# Fitting a minibinder to the strands of an acetyltransferase

On the [ribosomal protein S18]-alanine N-acetyltransferase from Methanocorpusculaceae, a stretch of strands and loops displays hydrophobic and aromatic side chains among acidic ones. An 86-residue minibinder with three helices covers this surface. All structures and binding effects here are computed rather than measured, and may be mistaken.

Target sequence: MVVVNGVGGTVAGCIIRKATIEDIPEIYRIELMCFSDPWDYKGMIEMMTVFLTSFYVAEADGRIVGFAAGAIEETEEEKYGHICNLAVVPELRGFGLGRLLLRKLERDFFLDGCRACSLEVRVGNSSAHGFYEKIGYEDVILFGEYYADGEDAIVMMRWF

Starting binder: EERYYVVLDELGREVREIVRRKNERLLARLGEGQRRLAEAAAAGLFRRRGRRKLSEVSDVPDPAERERRREAVLEEMRAKVERLNQ

The predicted pose of the binder on its target:
């Protein structure tokens, strides 16, 4: 997961809107650009149509430049939001776009009664970790060997 | 040698214990409801994709190559212990 460091940036000219099926080819290109372990194309369609509860794109000058995907998870007594994917094209990082996308997901989760928002980052991805810490996420669990290459994950949560 | 498996087992136990202690400290800061949600999130990761089954390399015919591979595994485990202790 690639994270935007949004300290001090204003994102002029970008629109954040719900994703559509027609957006998938551009979203997939961004996925391939940003992640070493990308979702596959068929999996992305399935996630969008079956599993995700929130899916947003950031658009600048008619082009998609970032996206965020989230799903609500339920326990027996409570529910929480899970941030499944968040990406911004490299040339637009540092302008706060990732934070704006993230806020869209968090608002949807909060309005749907979720008590918290959850995500995971690679232990070696200090840039992403710092991004989420500045927003208010905190470490709650170290999860061993989560990623396909055997890297551990840090589970982070923000409480509503 | 038998030493390889003994050292590997010892490093593995050390990694698991360090992770257990870190998780105890992390969870101790949370209230009961927050802890339930944190543990639910971890269970969710277990259900989702992410971990691949690793192939075992059991038929390396060259003793020197086998030793190099074993040493690389131990070095990686030692590095993991160091990272976890920071």
């Amino acid at each position: 997961m690639v994270v935007v460091n949004g300290v001090g940036g204003t994102v002029a000219g970008c629109i954040i809107r719900k994703a559509t099926i027609e957006d998938i080819p551009e979203i997939y290109r961004i996925e391939l650009m940003c992640f070493s372990d990308p979702w596959d194309y068929k999996g992305m369609i399935e996630m969008m149509t079956v599993f995700l509860t929130s899916f947003y794109v950031a658009e600048a000058d008619g082009r998609i430049v970032g996206f965020a995907a989230g799903a609500i998870e339920e326990t027996e007594e409570e529910k929480y939001g899970h941030i499944c994917n968040l990406a911004v094209v490299p040339e637009l990082r540092g302008f706060g776009l990732g934070r704006l996308l993230l806020r869209k997901l968090e608002r949807d989760f909060f309005l749907d009664g979720c008590r918290a928002c959850s995500l995971e980052v690679r232990v070696g991805n200090s840039s992403a970790h710092g991004f989420y810490e500045k927003i208010g996420y905190e470490d709650v669990i170290l999860f061993g060997e989560y990623y396909a290459d055997g890297e551990d994950a840090i589970v982070m949560m923000r409480w509503f | 040698e038998e030493r390889y498996y003994v050292v590997l087992d010892e490093l593995g136990r050390e990694v698991r214990e360090i992770v257990r202690r870190k998780n105890e400290r992390l969870l101790a800061r949370l209230g009961e409801g927050q802890r339930r949600l944190a543990e639910a999130a971890a269970a969710g990761l277990f259900r989702r994709r992410g971990r691949r089954k690793l192939s075992e390399v059991s038929d390396v015919p060259d003793p020197a190559e086998r030793e190099r591979r074993r040493e690389a595994v131990l070095e990686e485990m030692r590095a993991k212990v160091e990272r976890l202790n920071q």

Each step adds mutations to the best design so far, called the reference, and is judged against it. Mutations are always in the binder.

## Along the second helix

Step 1 combines Q34M, L45D and R52Q, and is computed to be strongly unfavorable. In the starting design, Q34 rests on target W159, R52 on target A148, and L45 among target E120, F143, Y146 and V155. The mutant cannot be placed reliably. Burying aspartate beside a glutamate and hydrophobic groups is a plausible cause, though it is not tested alone.

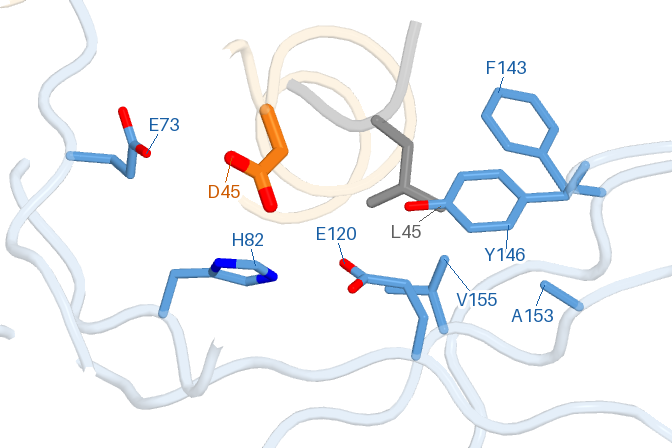
L45D, with the old side chain gray, the new one orange, and target residues including E120, F143 and Y146 blue. Each close-up shows one of several predicted models, with close polar atoms joined by dashes; a bond that most other predictions lack is treated as absent in the text.

Step 2 brings E24A, S55H and L74V, a set computed to be strongly favorable. S55 has no lasting partner, whereas the longer histidine lies against target E46 and hydrogen-bonds to it. Positions 24 and 74 make no stable target contact before or after. The binder also shifts, bringing its V15 onto target F143 and its V19 onto target I141, so histidine may be only part of the explanation. All three mutations enter the reference.

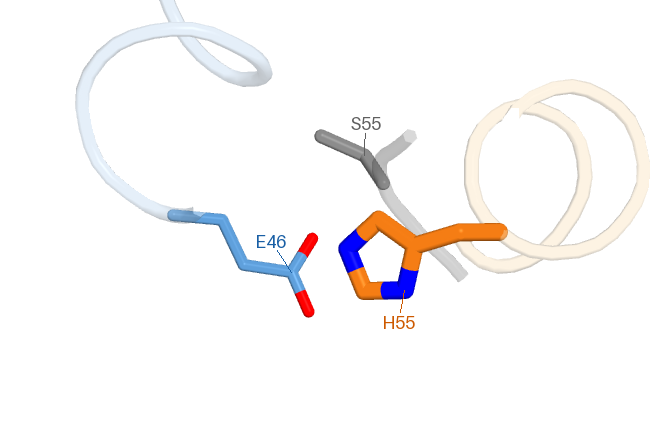
S55H beside target E46, with the old binder overlaid on the new pose.

In step 3, N23L, A41R and R48Y are together computed to be highly unfavorable. In the reference, N23 hydrogen-bonds to the backbone of target L142, A41 sits against target Y80, and R48 forms a salt bridge with target E73 and a hydrogen bond with target H82. No trustworthy pose emerges for the mutant, perhaps because it disturbs polar anchors on two helices at once.

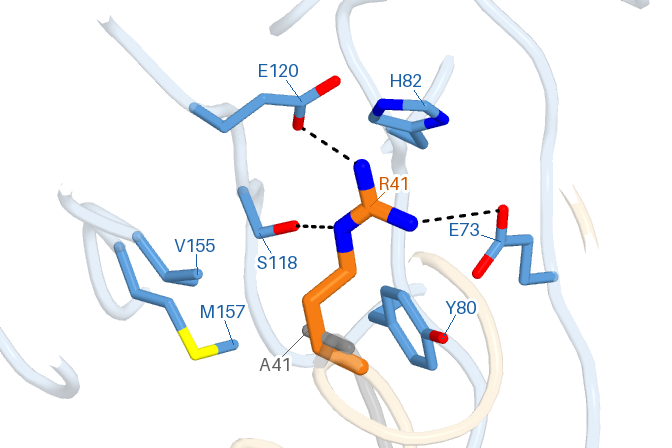
A41R among target E73, Y80, H82 and E120.

Step 4 tries A41R and R48Y alone, and the computed effect is again strongly unfavorable. With N23 retained, a pose is found, although it is shifted. R41 forms salt bridges with target E73 and E120, while Y48 abandons target E73 and H82 for E145. The new ion pairs apparently do not make up for the loss of R48 or the added bulk at 41.

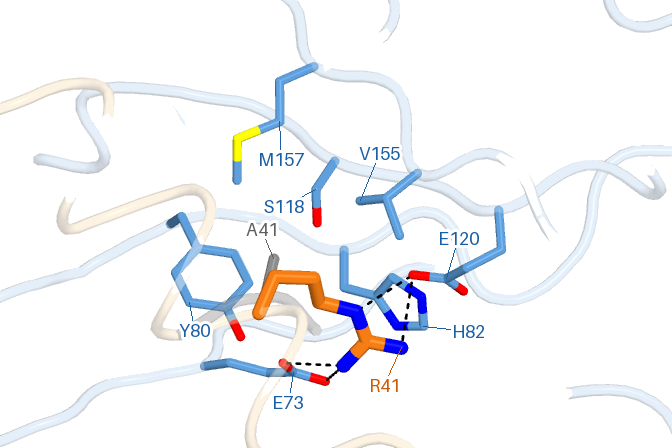
A41R with target E73, Y80, H82, S118 and E120.

## The strand faces and the pocket at target Y146

Step 5 pairs V19E with L37M and is computed to be very unfavorable. V19 gives up its hydrophobic contact with target I141, and the glutamate ends up near target D152, where repulsion is likely. L37 lies across target E78, Y80 and W159; in the shifted pose, methionine keeps the first and last but exchanges Y80 for target R115. Either mutation could contribute.

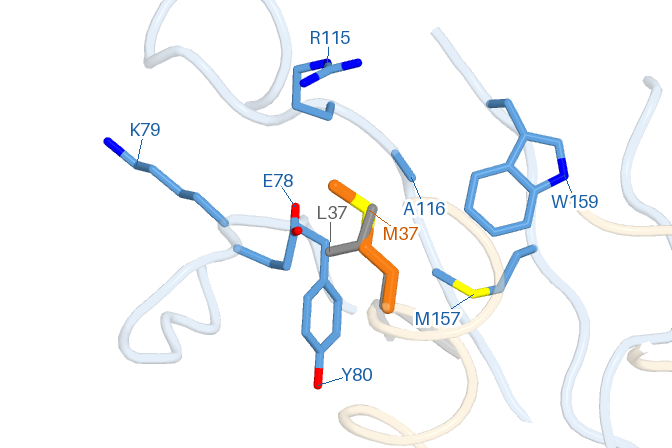
L37M beside target E78, Y80, R115 and W159.

For step 6, L45W and H55I, the computed outcome is unfavorable. Tryptophan reaches beyond the leucine's partners to target F143, Y147 and A153, and hydrogen-bonds to target E120. Isoleucine touches target E46 and F51 but cannot supply the histidine's hydrogen bond. On the third helix, binder R83 and L84 lose target E145 and G144. A fuller pocket may not compensate for those losses.

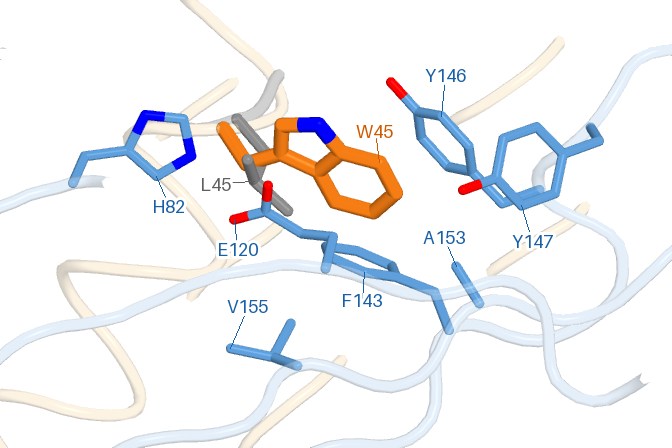
L45W among target E120, F143, Y146, Y147 and A153.

Step 7 introduces L26M and D59Y, which are computed to be strongly unfavorable. Methionine keeps the leucine's partners, target V140 and I141, and adds D139 and L142 on the same strand. D59, however, loses its salt bridge to target K42, and tyrosine finds no regular partner. That loss may matter, as may a shift that separates binder V15 and V19 from target F143 and I141.

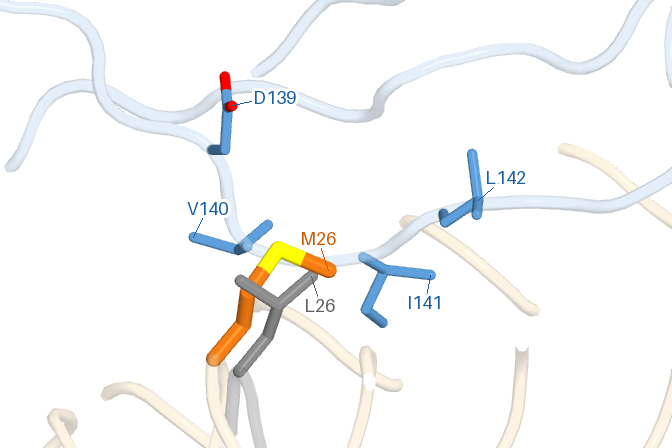
L26M along target D139, V140, I141 and L142.

## Around the loop at target E145

Step 8 makes F46L and R83K, and the pair is computed to be favorable. F46 only grazes target F143, and leucine has no persistent contact. K83 preserves the arginine's salt bridge to target E145 and also lies against that residue. Binder A41 gains target M157, and L45 trades target H82 for F143 and V155. A smaller residue at 46 may let its neighbors settle, but the two effects cannot be separated. Both mutations are carried forward.

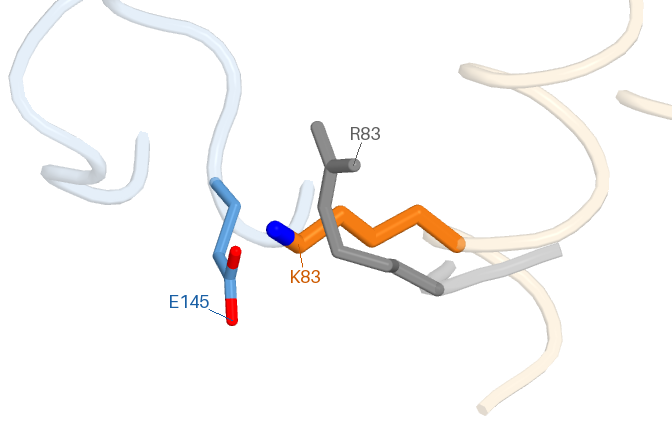
R83K next to target E145.

Step 9, L26W with L45F, is computed to be highly unfavorable. Locally little is lost: W26 still covers target V140 and I141, while F45 keeps the leucine's partners and adds target A153 and a backbone hydrogen bond with target Y146. Yet binder N23 loses target I141 and its bond to the L142 backbone. The larger rings may keep the first helix from seating closely.

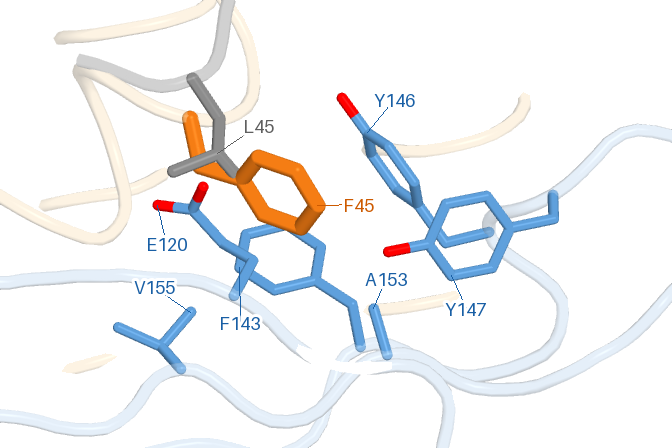
L45F with target E120, F143, Y146, A153 and V155.

## The patch at target V140, I141 and W159

In step 10, L27R and A38G give a result computed to be unfavorable. Position 27 swaps hydrophobic contact with target I141 for a salt bridge to target E138. A38 rests its methyl group on target V140, which glycine merely brushes, and glycine also tends to weaken helices. Binder N23 and L26 both come off target I141, suggesting a looser fit overall.

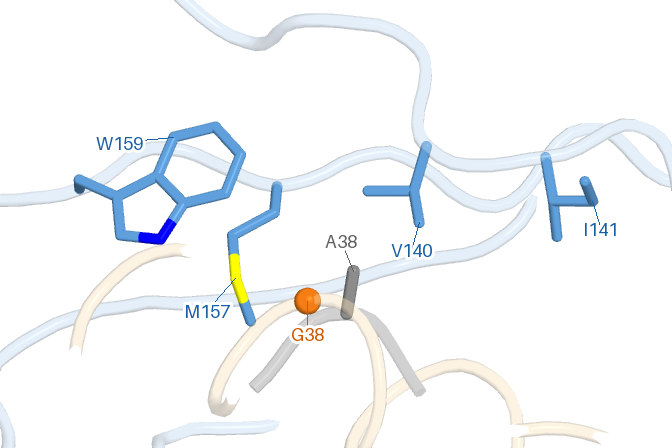
A38G facing target V140, I141, M157 and W159.

Step 11 tests N23L and L37S, with a strongly unfavorable computed effect. L23 touches target V140 and I141, but its side chain cannot replace the amide's hydrogen bond to the target backbone. S37 hydrogen-bonds to target W159 while giving up the leucine's broad cover of target E78, Y80 and W159. Each site seems to suit its original chemistry, polar at 23 and hydrophobic at 37.

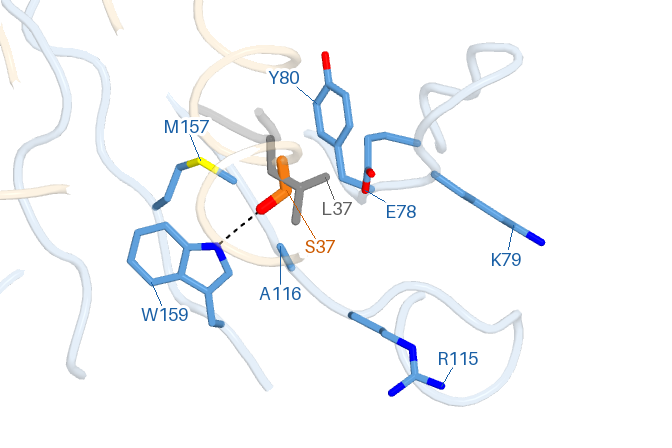
L37S near target E78, Y80 and W159.

## On either side of target F143

R36G, E39D and L84E make up step 12, computed to be very unfavorable. R36 and E39 only skim target E78 and I141; glycine keeps the faint contact and aspartate has none. L84 lies on target F143 and G144, a nonpolar spot that glutamate leaves. The binder shifts, and its A42 loses target I141 and F143. Lost packing and a less stable second helix are both possible causes.

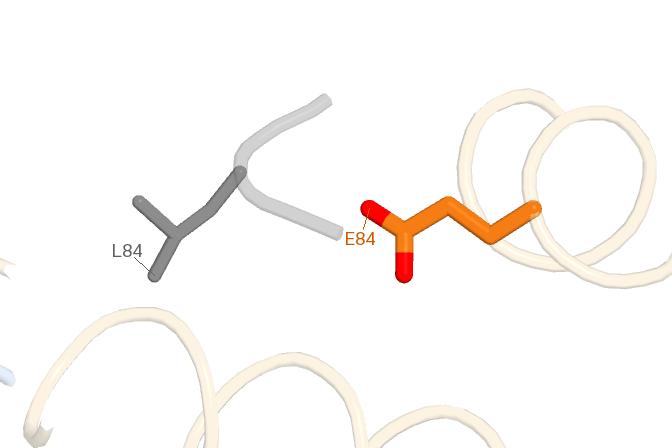
L84E, with the old binder overlaid on the new pose and no target residue near enough to draw.

Step 13 combines L26E, L27E and L45I, and is computed to be strongly unfavorable. I45 retains all of the leucine's partners. By contrast, L26 and L27 together cover target V140 and I141, and neither glutamate holds any contact. Binder N23 also loses its hydrogen bond. Negative charge probably fits poorly over a hydrophobic strand flanked by target E138 and D139.

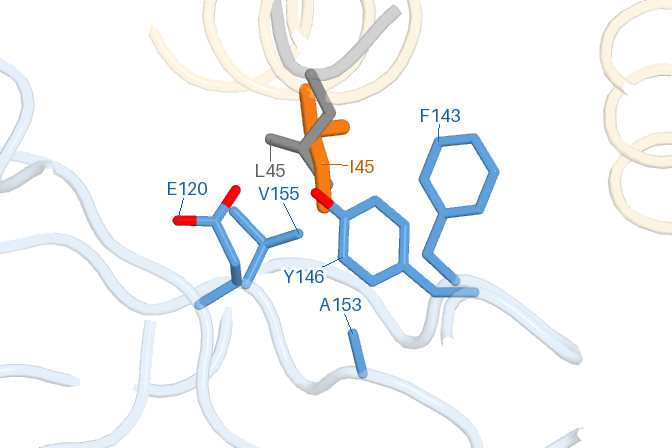
L45I among target E120, F143, Y146 and V155.

In step 14, L26M and L45F are computed to be unfavorable. M26 adds target D139 to the leucine's contacts. F45 keeps target F143 and Y146 but loses E120 and V155, and binder R49 loses its bond to the target Y146 backbone. This design differs from that of step 9 only at 26, so alongside F45, methionine appears less costly than tryptophan.

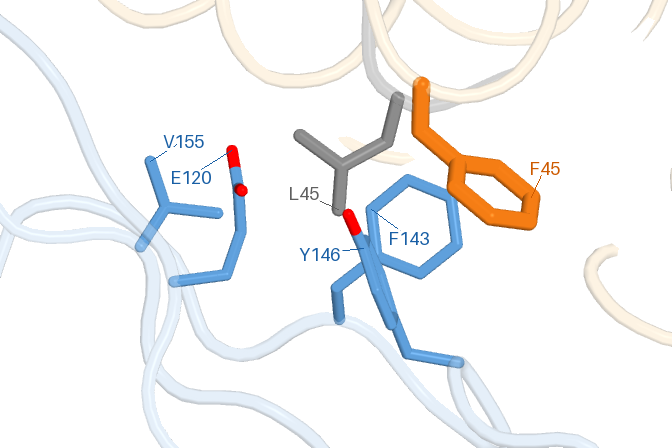
L45F beside target E120, F143, Y146 and V155.

Step 15 reverses an earlier mutation with L46F and adds E56R; the computed result is strongly unfavorable. F46 now leans on target F143. Replacing E56 removes a negative charge near target E46, although arginine finds no lasting partner. These local changes do not explain the outcome. The accompanying shift might, since binder V15, V19 and A41 lose target F143, I141 and M157, respectively.

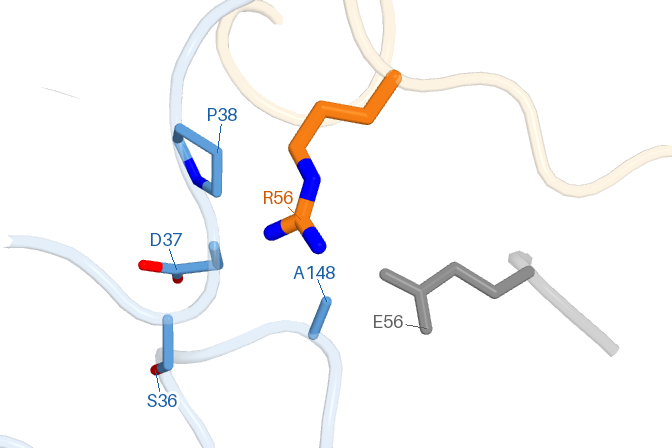
E56R with target S36, D37, P38 and A148.

## The whole interface

The best design overall comes from step 8 and carries E24A, F46L, S55H, L74V and R83K. It is computed to be far more favorable than the start, and its interface is predicted with confidence.

Final binder: EERYYVVLDELGREVREIVRRKNARLLARLGEGQRRLAEAAAAGLLRRRGRRKLHEVSDVPDPAERERRREAVVEEMRAKVEKLNQ

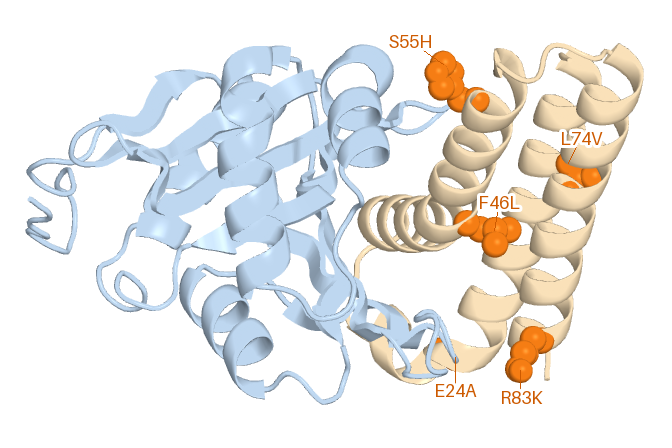
The final complex, with the target pale blue, the binder pale orange, and side chains that differ from the start as orange spheres.

Because mutations always come in groups, preferences at single positions are inferences. The predictions favor a core of moderately sized hydrophobic side chains: valines at 15 and 19 and leucines at 26 and 27 along the target strand from V140 to F143, L37 across target Y80 and W159, L45 in the pocket by target Y146, and L84 on target F143. Alanines at 38, 41 and 42 suit the places where the second helix comes close.

Around that core, they favor well-placed polar groups: an amide at 23 for the target L142 backbone, arginine at 48 for target E73 and H82, histidine at 55 for target E46, and lysine at 83 for target E145.

They argue against acidic residues at 19, 26, 27, 45 or 84, aromatic bulk at 26 or 45, a long side chain at 41, and trimming 37 or 38. Above all, they disfavor new contacts that come at the price of the first helix's fit along the target strand.